An arginine stands out near the end of a helix in the target, a DUF4258 domain-containing protein from Rhodobacterales. Beside it lie a loop and a largely hydrophobic strand surface.

Target sequence: MDERDITTKMIFDVLRKGTLCGGVDEAKAKGDFKAKLTYQVPNRRHVGVVTVVKQSEKLIIVTVEWEDGK

The 81-residue minibinder meets this site with its N-terminal loop and two helices.

Starting design: HEIIIEIDPVTLLEILKNFFGHLKSYAKSNPKSKKNIIKFVESLIKLLKKISKENGGEFSEEAKKLLKKLKKFKKKYKKKQ

Co-folded model of the target and the binder:
């Protein structure tokens, strides 16, 4: 899969430096909220990371993907 | 594609600082998302309270500073029309 090239370092760079984009919405589980961050990897495409802030008071990463065109 | 990564408290605080750094701009760009943004901020407040209690010293002081900023943002944002 294309996501095979996305490293843990890139994921955390997105989380620390990325911009919130169109993904602050209620997750399917009641009380959970998802948020999407994107970050431009130098000389590569943007990386998108979708997180969920869970009602059990933790943050998880649910999706990591390359973003075309943004 | 679900990814499970354990996030240490120091890194988590940095992530939450970044979320807060973008809240004002995100809220302006998404005016119809007011309820979701308020609920998201409430979720961040709960998470931040938990990690502040679980950790001490300078970490807890930094976490409380961010907590105050989030609460202030929530109050101001709820009053906007």
């Amino acid at each position: 899969m294309d996501e095979r090239d996305i490293t843990t370092k890139m994921i955390f760079d997105v989380l620390r430096k990325g911009t919130l984009c169109g993904g602050v919405d209620e997750a399917k589980a009641k009380g959970d909220f998802k948020a999407k961050l994107t970050y431009q990897v130098p000389n590569r495409r943007h990386v998108g990371v979708v997180t969920v802030v869970k009602q059990s008071e933790k943050l998880i990463i649910v999706t990591v993907e390359w973003e075309d065109g943004k | 594609h679900e990814i499970i990564i354990e996030i240490d408290p120091v890194t988590l605080l940095e992530i939450l600082k970044n979320f807060f750094g973008h809240l004002k701009s995100y809220a302006k760009s998404n005016p119809k998302s007011k309820k979701n943004i308020i609920k998201f901020v409430e979720s961040l407040i709960k998470l931040l309270k938990k990690i502040s209690k679980e950790n001490g010293g300078e970490f807890s002081e930094e976490a409380k500073k961010l907590l105050k900023k989030l609460k202030k943002f929530k109050k101001k944002y709820k009053k906007k029309q």

Every structure and change in binding described here comes from computation, and none has been measured. Each design mutates the running best, initially the starting design.

## Design 1: E14Q, I15Q, K39W, K46Y

In the binder's first helix, E14 forms a salt bridge with that arginine, target R16, and I15 touches target L15. In its second, K39 and K46 meet target F33 and E57 respectively. Predicted binding is far weaker, and the mutations are dropped. No reliable pose emerges, so contacts cannot explain why, although removing a charge partner and making a hydrophobic contact polar are plausible costs.

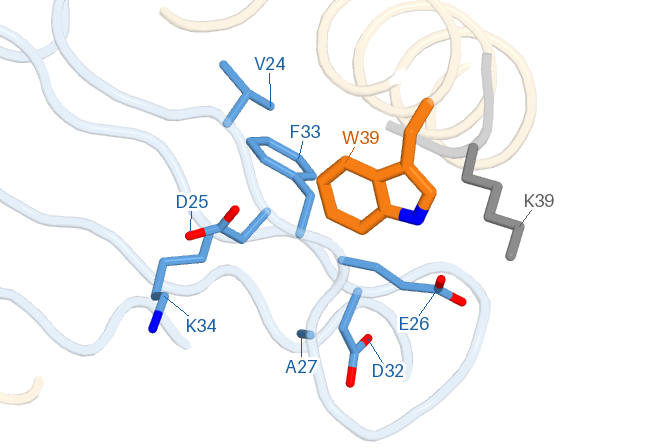
K39W near target D32, F33 and K34, with the old side chain gray, the new one orange and target residues blue. These views use one predicted model apiece and draw its polar contacts as dashes; the text goes by what most predictions agree on, which may be fewer bonds.

## Design 2: I4E, I15V, Y26L

Binder I4 has no steady partner, and I15 touches target L15. First-helix Y26 lies against target L20, C21 and V24, hydrogen-bonding to the V24 backbone. This design comes out ahead in the prediction and becomes the running best. E4 reaches target I60, V15 retains target L15, and L26 meets target L20, G23 and V24. Improved fit may outweigh hydrogen bonds lost here and along the N-terminal loop, but no single mutation can be credited.

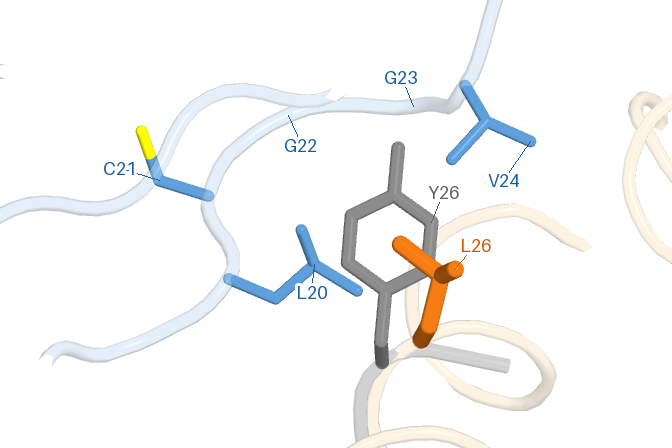
Y26L beside target L20, G23 and V24.

## Design 3: H22N

First-helix H22 rests against target T19 and L20 and hydrogen-bonds to the backbone of target G18. With asparagine, the modelled interaction gets stronger, and the mutation is kept. N22 preserves those contacts and also bonds to the target L20 backbone. Its amide can both donate and accept hydrogen bonds, which probably suits this loop.

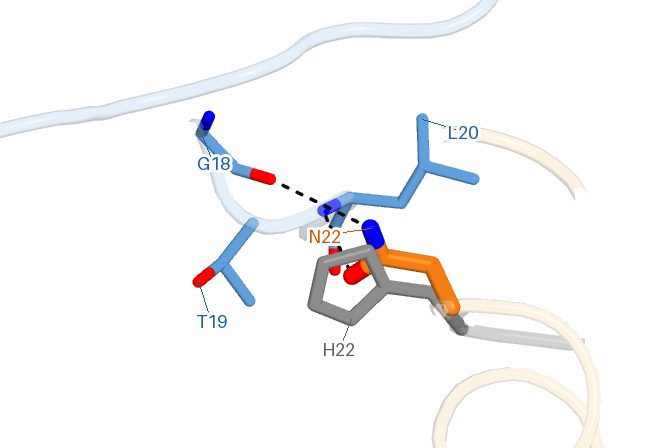
H22N beside target G18, T19 and L20.

## Design 4: E2P, I5M, S29R, S43L

Binder loop residues E2 and I5 touch target V62 and I61 respectively. First-helix S29 lacks a steady contact, and second-helix S43 meets target V53. Predicted affinity is higher, and all four mutations carry forward. P2 only grazes the target, but M5 adds target F12, R29 bonds to the target L20 backbone, and L43 spans target D32, F33, V53 and Q55. The longer side chains may together cover more of the site.

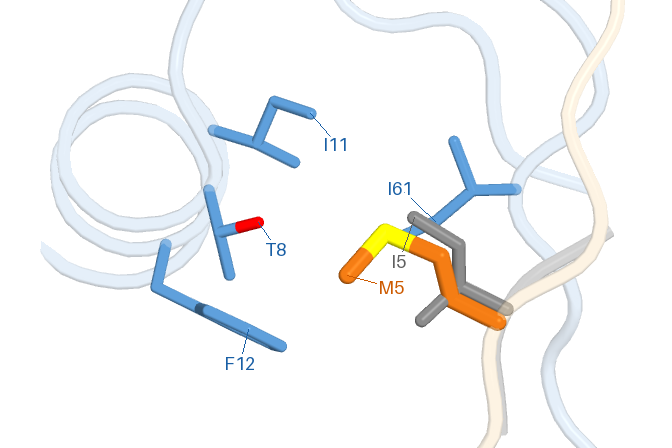
I5M near target F12 and I61.

## Design 5: M5W, N22F, L26A, K39I

Binder M5 touches target F12 and I61, N22 bonds to the target loop, and L26 and K39 meet target L20 and F33 respectively. The design scores below the running best and is discarded. W5 trades target F12 for I11, F22 loses the hydrogen bonds, and A26 scarcely reaches target L20, while I39 keeps its partner. A looser hold on the loop is one likely cost.

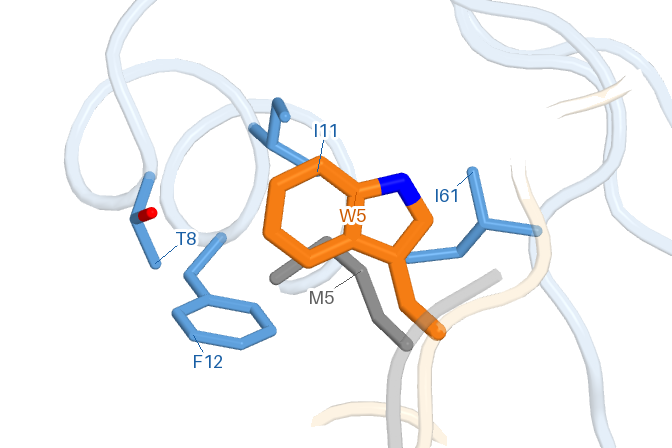
M5W near target I11, F12 and I61.

## Design 6: E14Q, L43F, L44F

Binder E14 pairs with target R16, while L43 and L44 both touch target V53. The modelled interaction gets weaker, so the running best stands. F43 spreads across more of the target, but F44 has no steady contact, and Q14 holds target R16 by a hydrogen bond in place of the salt bridge. Either loss could contribute.

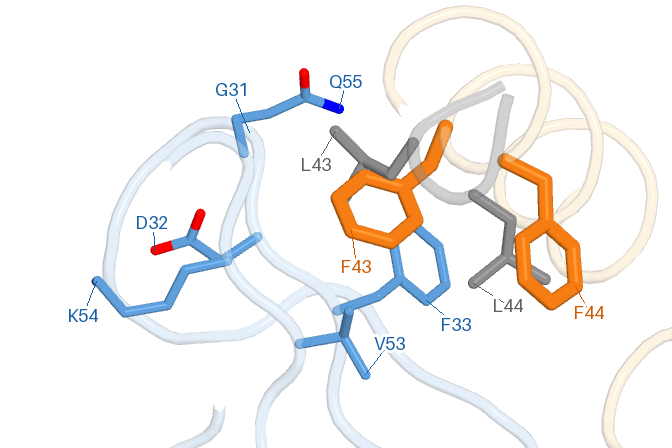
L43F and L44F near target F33, V53 and Q55.

## Design 7: K50R

Second-helix K50 lies against target E57 and bonds to its backbone. Predicted binding is essentially unchanged, and lysine stays. R50 makes the same contacts, suggesting that either long, positive side chain serves.

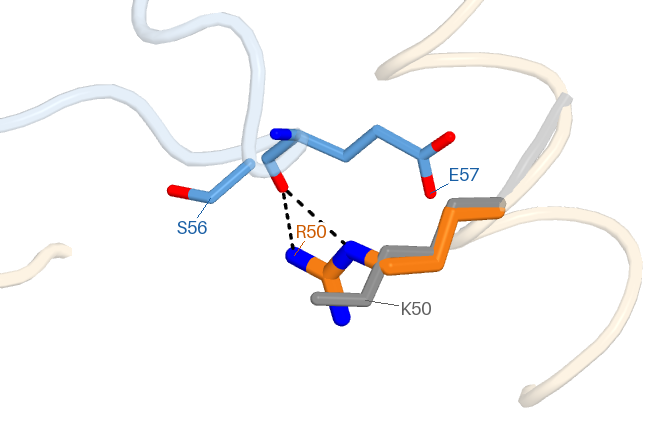
K50R beside target S56 and E57.

## Design 8: I3L, L12F, N22F, L26W

Binder I3 touches target I61 and V64, and first-helix L12 touches target L59. N22 and L26 both engage the target loop at L20. Predicted affinity is far lower, and nothing is kept. F12 retains its partner and W26 reaches more of the loop, but L3 loses target V64, and F22 cannot make asparagine's hydrogen bonds. The missing bonds and the bulk of three new aromatic side chains may share the blame.

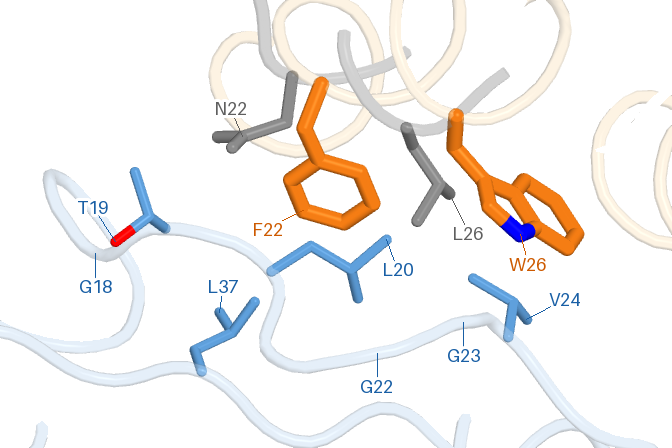
N22F and L26W near target L20, V24 and L37.

## Design 9: I3Y, E14D, K46R

Binder I3 meets target I61 and V64, E14 pairs with target R16, and K46 touches target E57. The prediction comes out about level, leaving the running best in place. Y3 forms a backbone hydrogen bond with target I61, D14 preserves the salt bridge, and R46 bonds to the target Q55 backbone and pairs with target E57. A shorter acid appears tolerable at position 14, though opposing effects could cancel.

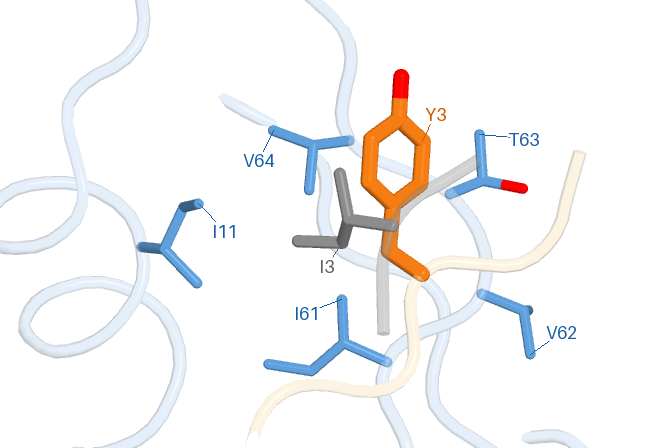
I3Y near target I61, V62 and V64.

## Design 10: L43N

Binder L43 covers target D32, F33, V53 and Q55. Predicted affinity hardly moves, and leucine is retained. N43 bonds to the backbones of target G31 and V53 while touching target V53, K54 and Q55. Hydrogen bonding apparently compensates for lost hydrophobic contact.

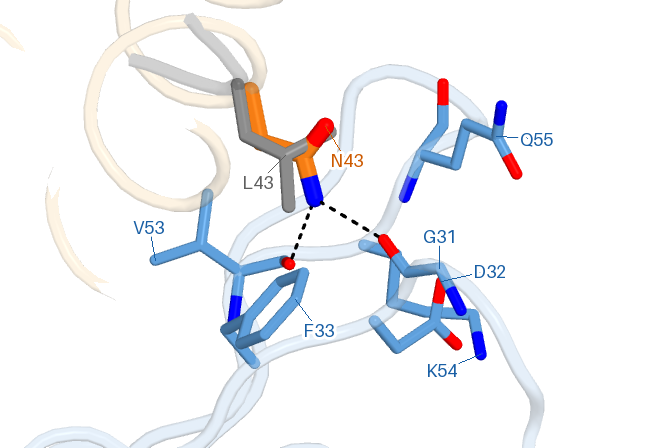
L43N near target G31, V53 and Q55.

## Design 11: H1K, N18L, N36I, F40Y

Binder H1 touches target E3, and first-helix N18 bonds to the backbones of target L15 and G18. In the second helix, N36 bonds to the target V24 backbone, and F40 meets target V24, A35 and V53. This design comes out behind in the prediction and is set aside. K1 adds a backbone bond, but L18 and I36 lose theirs, and Y40 trades target A35 for F33. Removing the two amides is a plausible cause.

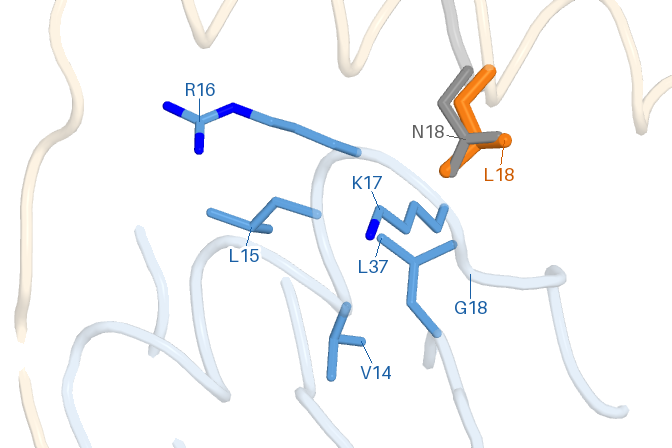
N18L near target K17, G18 and L37.

## Design 12: N18L, L26Y, R29P, K50R

Binder N18 bonds to the target backbone at L15 and G18, as R29 does at L20 and K50 at E57. L26 touches target L20. The modelled interaction gets much weaker, and the mutations are rejected. Y26 bonds to the target G22 backbone and R50 keeps lysine's contacts, but L18 and P29 lose their hydrogen bonds. Proline may also distort the first helix. K50R, neutral alone, is the least likely cause.

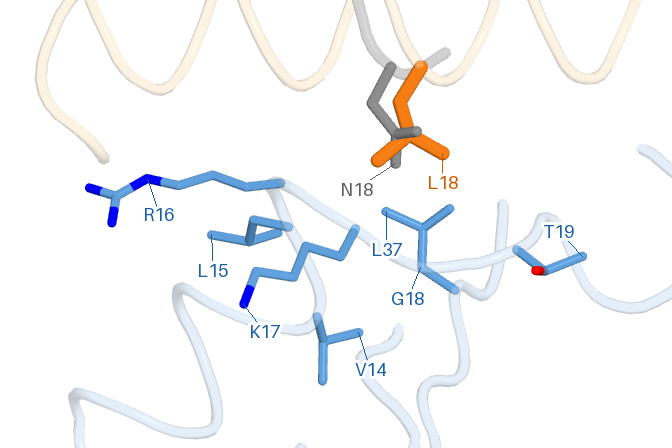
N18L beside target R16, K17 and G18.

## Design 13: T11N, L12M, F19W, K46H

In the first helix, T11 meets target F12 and R16, L12 touches target L59, and F19 sits against target L20, L37 and L59. Binder K46 touches target E57. Predicted binding is weaker, so nothing carries forward. N11 and M12 keep their partners, W19 trades target L59 for A35, and H46 only brushes target E57. The larger ring may shift the helix, since binder R29 and N30 lose their bonds to the target loop.

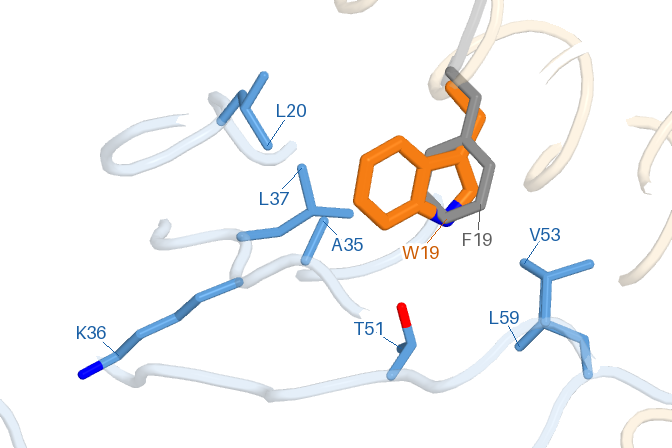
F19W near target L20, A35, L37 and L59.

## Design 14: I3Y, N22Q, K32S

Binder I3 touches target I61 and V64, N22 bonds to target G18 and L20, and second-helix K32 has no steady partner. The design scores about level with the running best, which stays. All three positions keep their contact patterns. Q22 makes the same bonds to the target backbone, suggesting that the amide matters more than side-chain length.

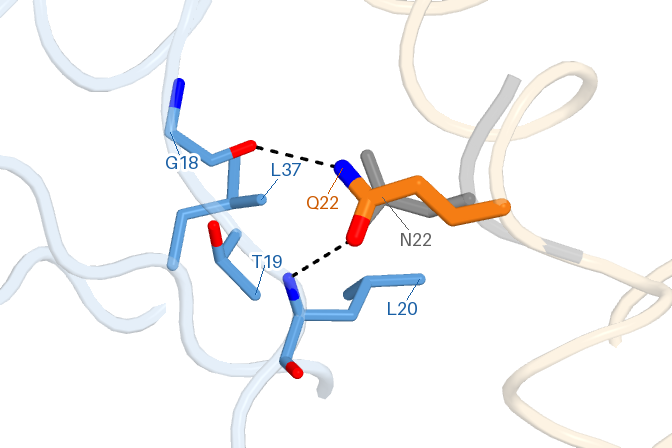
N22Q beside target G18, T19 and L20.

## Design 15: P2E, E14K, N18A, I37L

Binder P2 and second-helix I37 only graze target V62 and V24 respectively. E14 pairs with target R16, and N18 bonds to the neighbouring target backbone. The design falls far behind in the prediction and is discarded. E2 and L37 make little or no contact, K14 places a positive charge beside target R16, and A18 loses the hydrogen bonds. Repulsion and lost bonding probably act together.

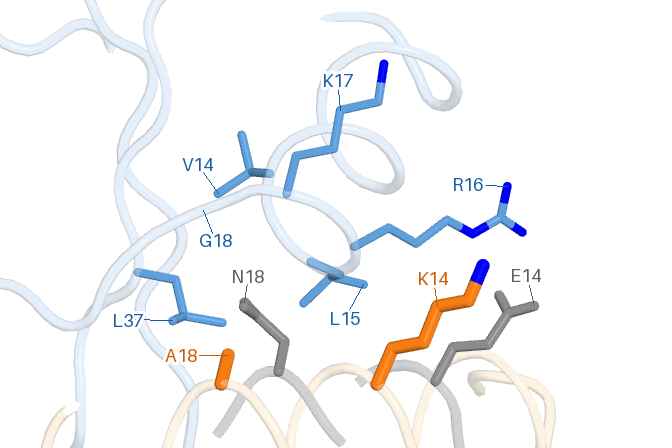
N18A and E14K near target L15, R16 and G18.

## Design 16: H1S, F19L, S33Q, K46R

Binder H1 touches target E3, and F19 meets target L20, L37 and L59. In the second helix, S33 has no steady partner and K46 touches target E57. Predicted binding is stronger, and all four mutations are kept. S1 makes little contact and L19 retains only target L37, but Q33 and R46 bond to the backbones of target V24 and Q55 respectively. Binder N18 adds a bond to the target R16 backbone. The smaller leucine may let these polar groups settle, although its effect is not isolated.

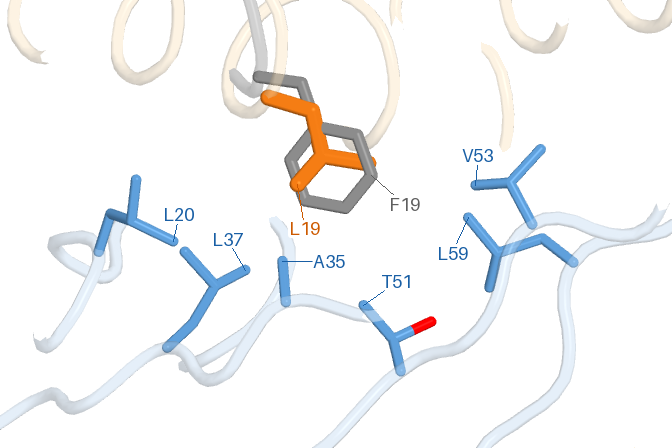
F19L near target L20, L37 and L59.

## What the predictions favor

Design 16 is the best overall, with predicted binding far stronger than the starting design's. It combines the mutations of designs 2, 3, 4 and 16.

Final design: SPIEMEIDPVTLLEVLKNLFGNLKSLAKRNPKQKKNIIKFVELLIRLLKKISKENGGEFSEEAKKLLKKLKKFKKKYKKKQ

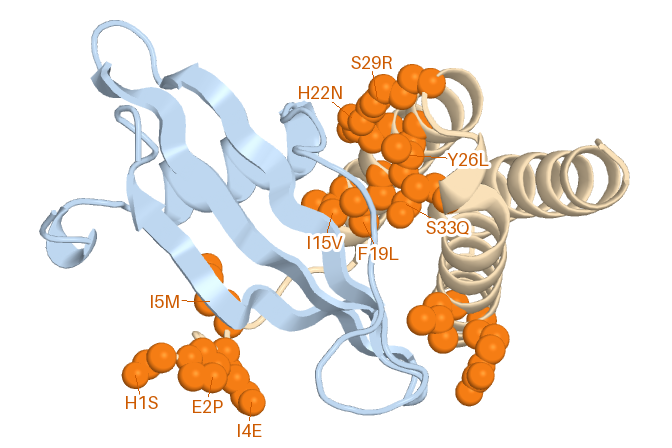
The final complex, with the target pale blue, the binder pale orange and side chains that differ from the start as orange spheres.

The predictions favor an acid at binder position 14, facing target R16, and amides at 18 and 22 that bond to the target backbone between L15 and L20. Only the gain from N22 is isolated by a single mutation. Binder R29, Q33, N36, R46 and K50 extend this pattern of polar side chains gripping target backbone.

Elsewhere they favor hydrophobic contact: binder M5 against target F12 and I61, modest aliphatic side chains at 12, 15, 19 and 26, and F40 over target V24, F33, A35 and V53. Position 43 accepts leucine or asparagine, and position 50 lysine or arginine.

The changes to avoid, all inferred from combined mutations, are removing or reversing the charge at 14, nonpolar residues at 18 or 22, tryptophan at 19 or 26, and proline at 29.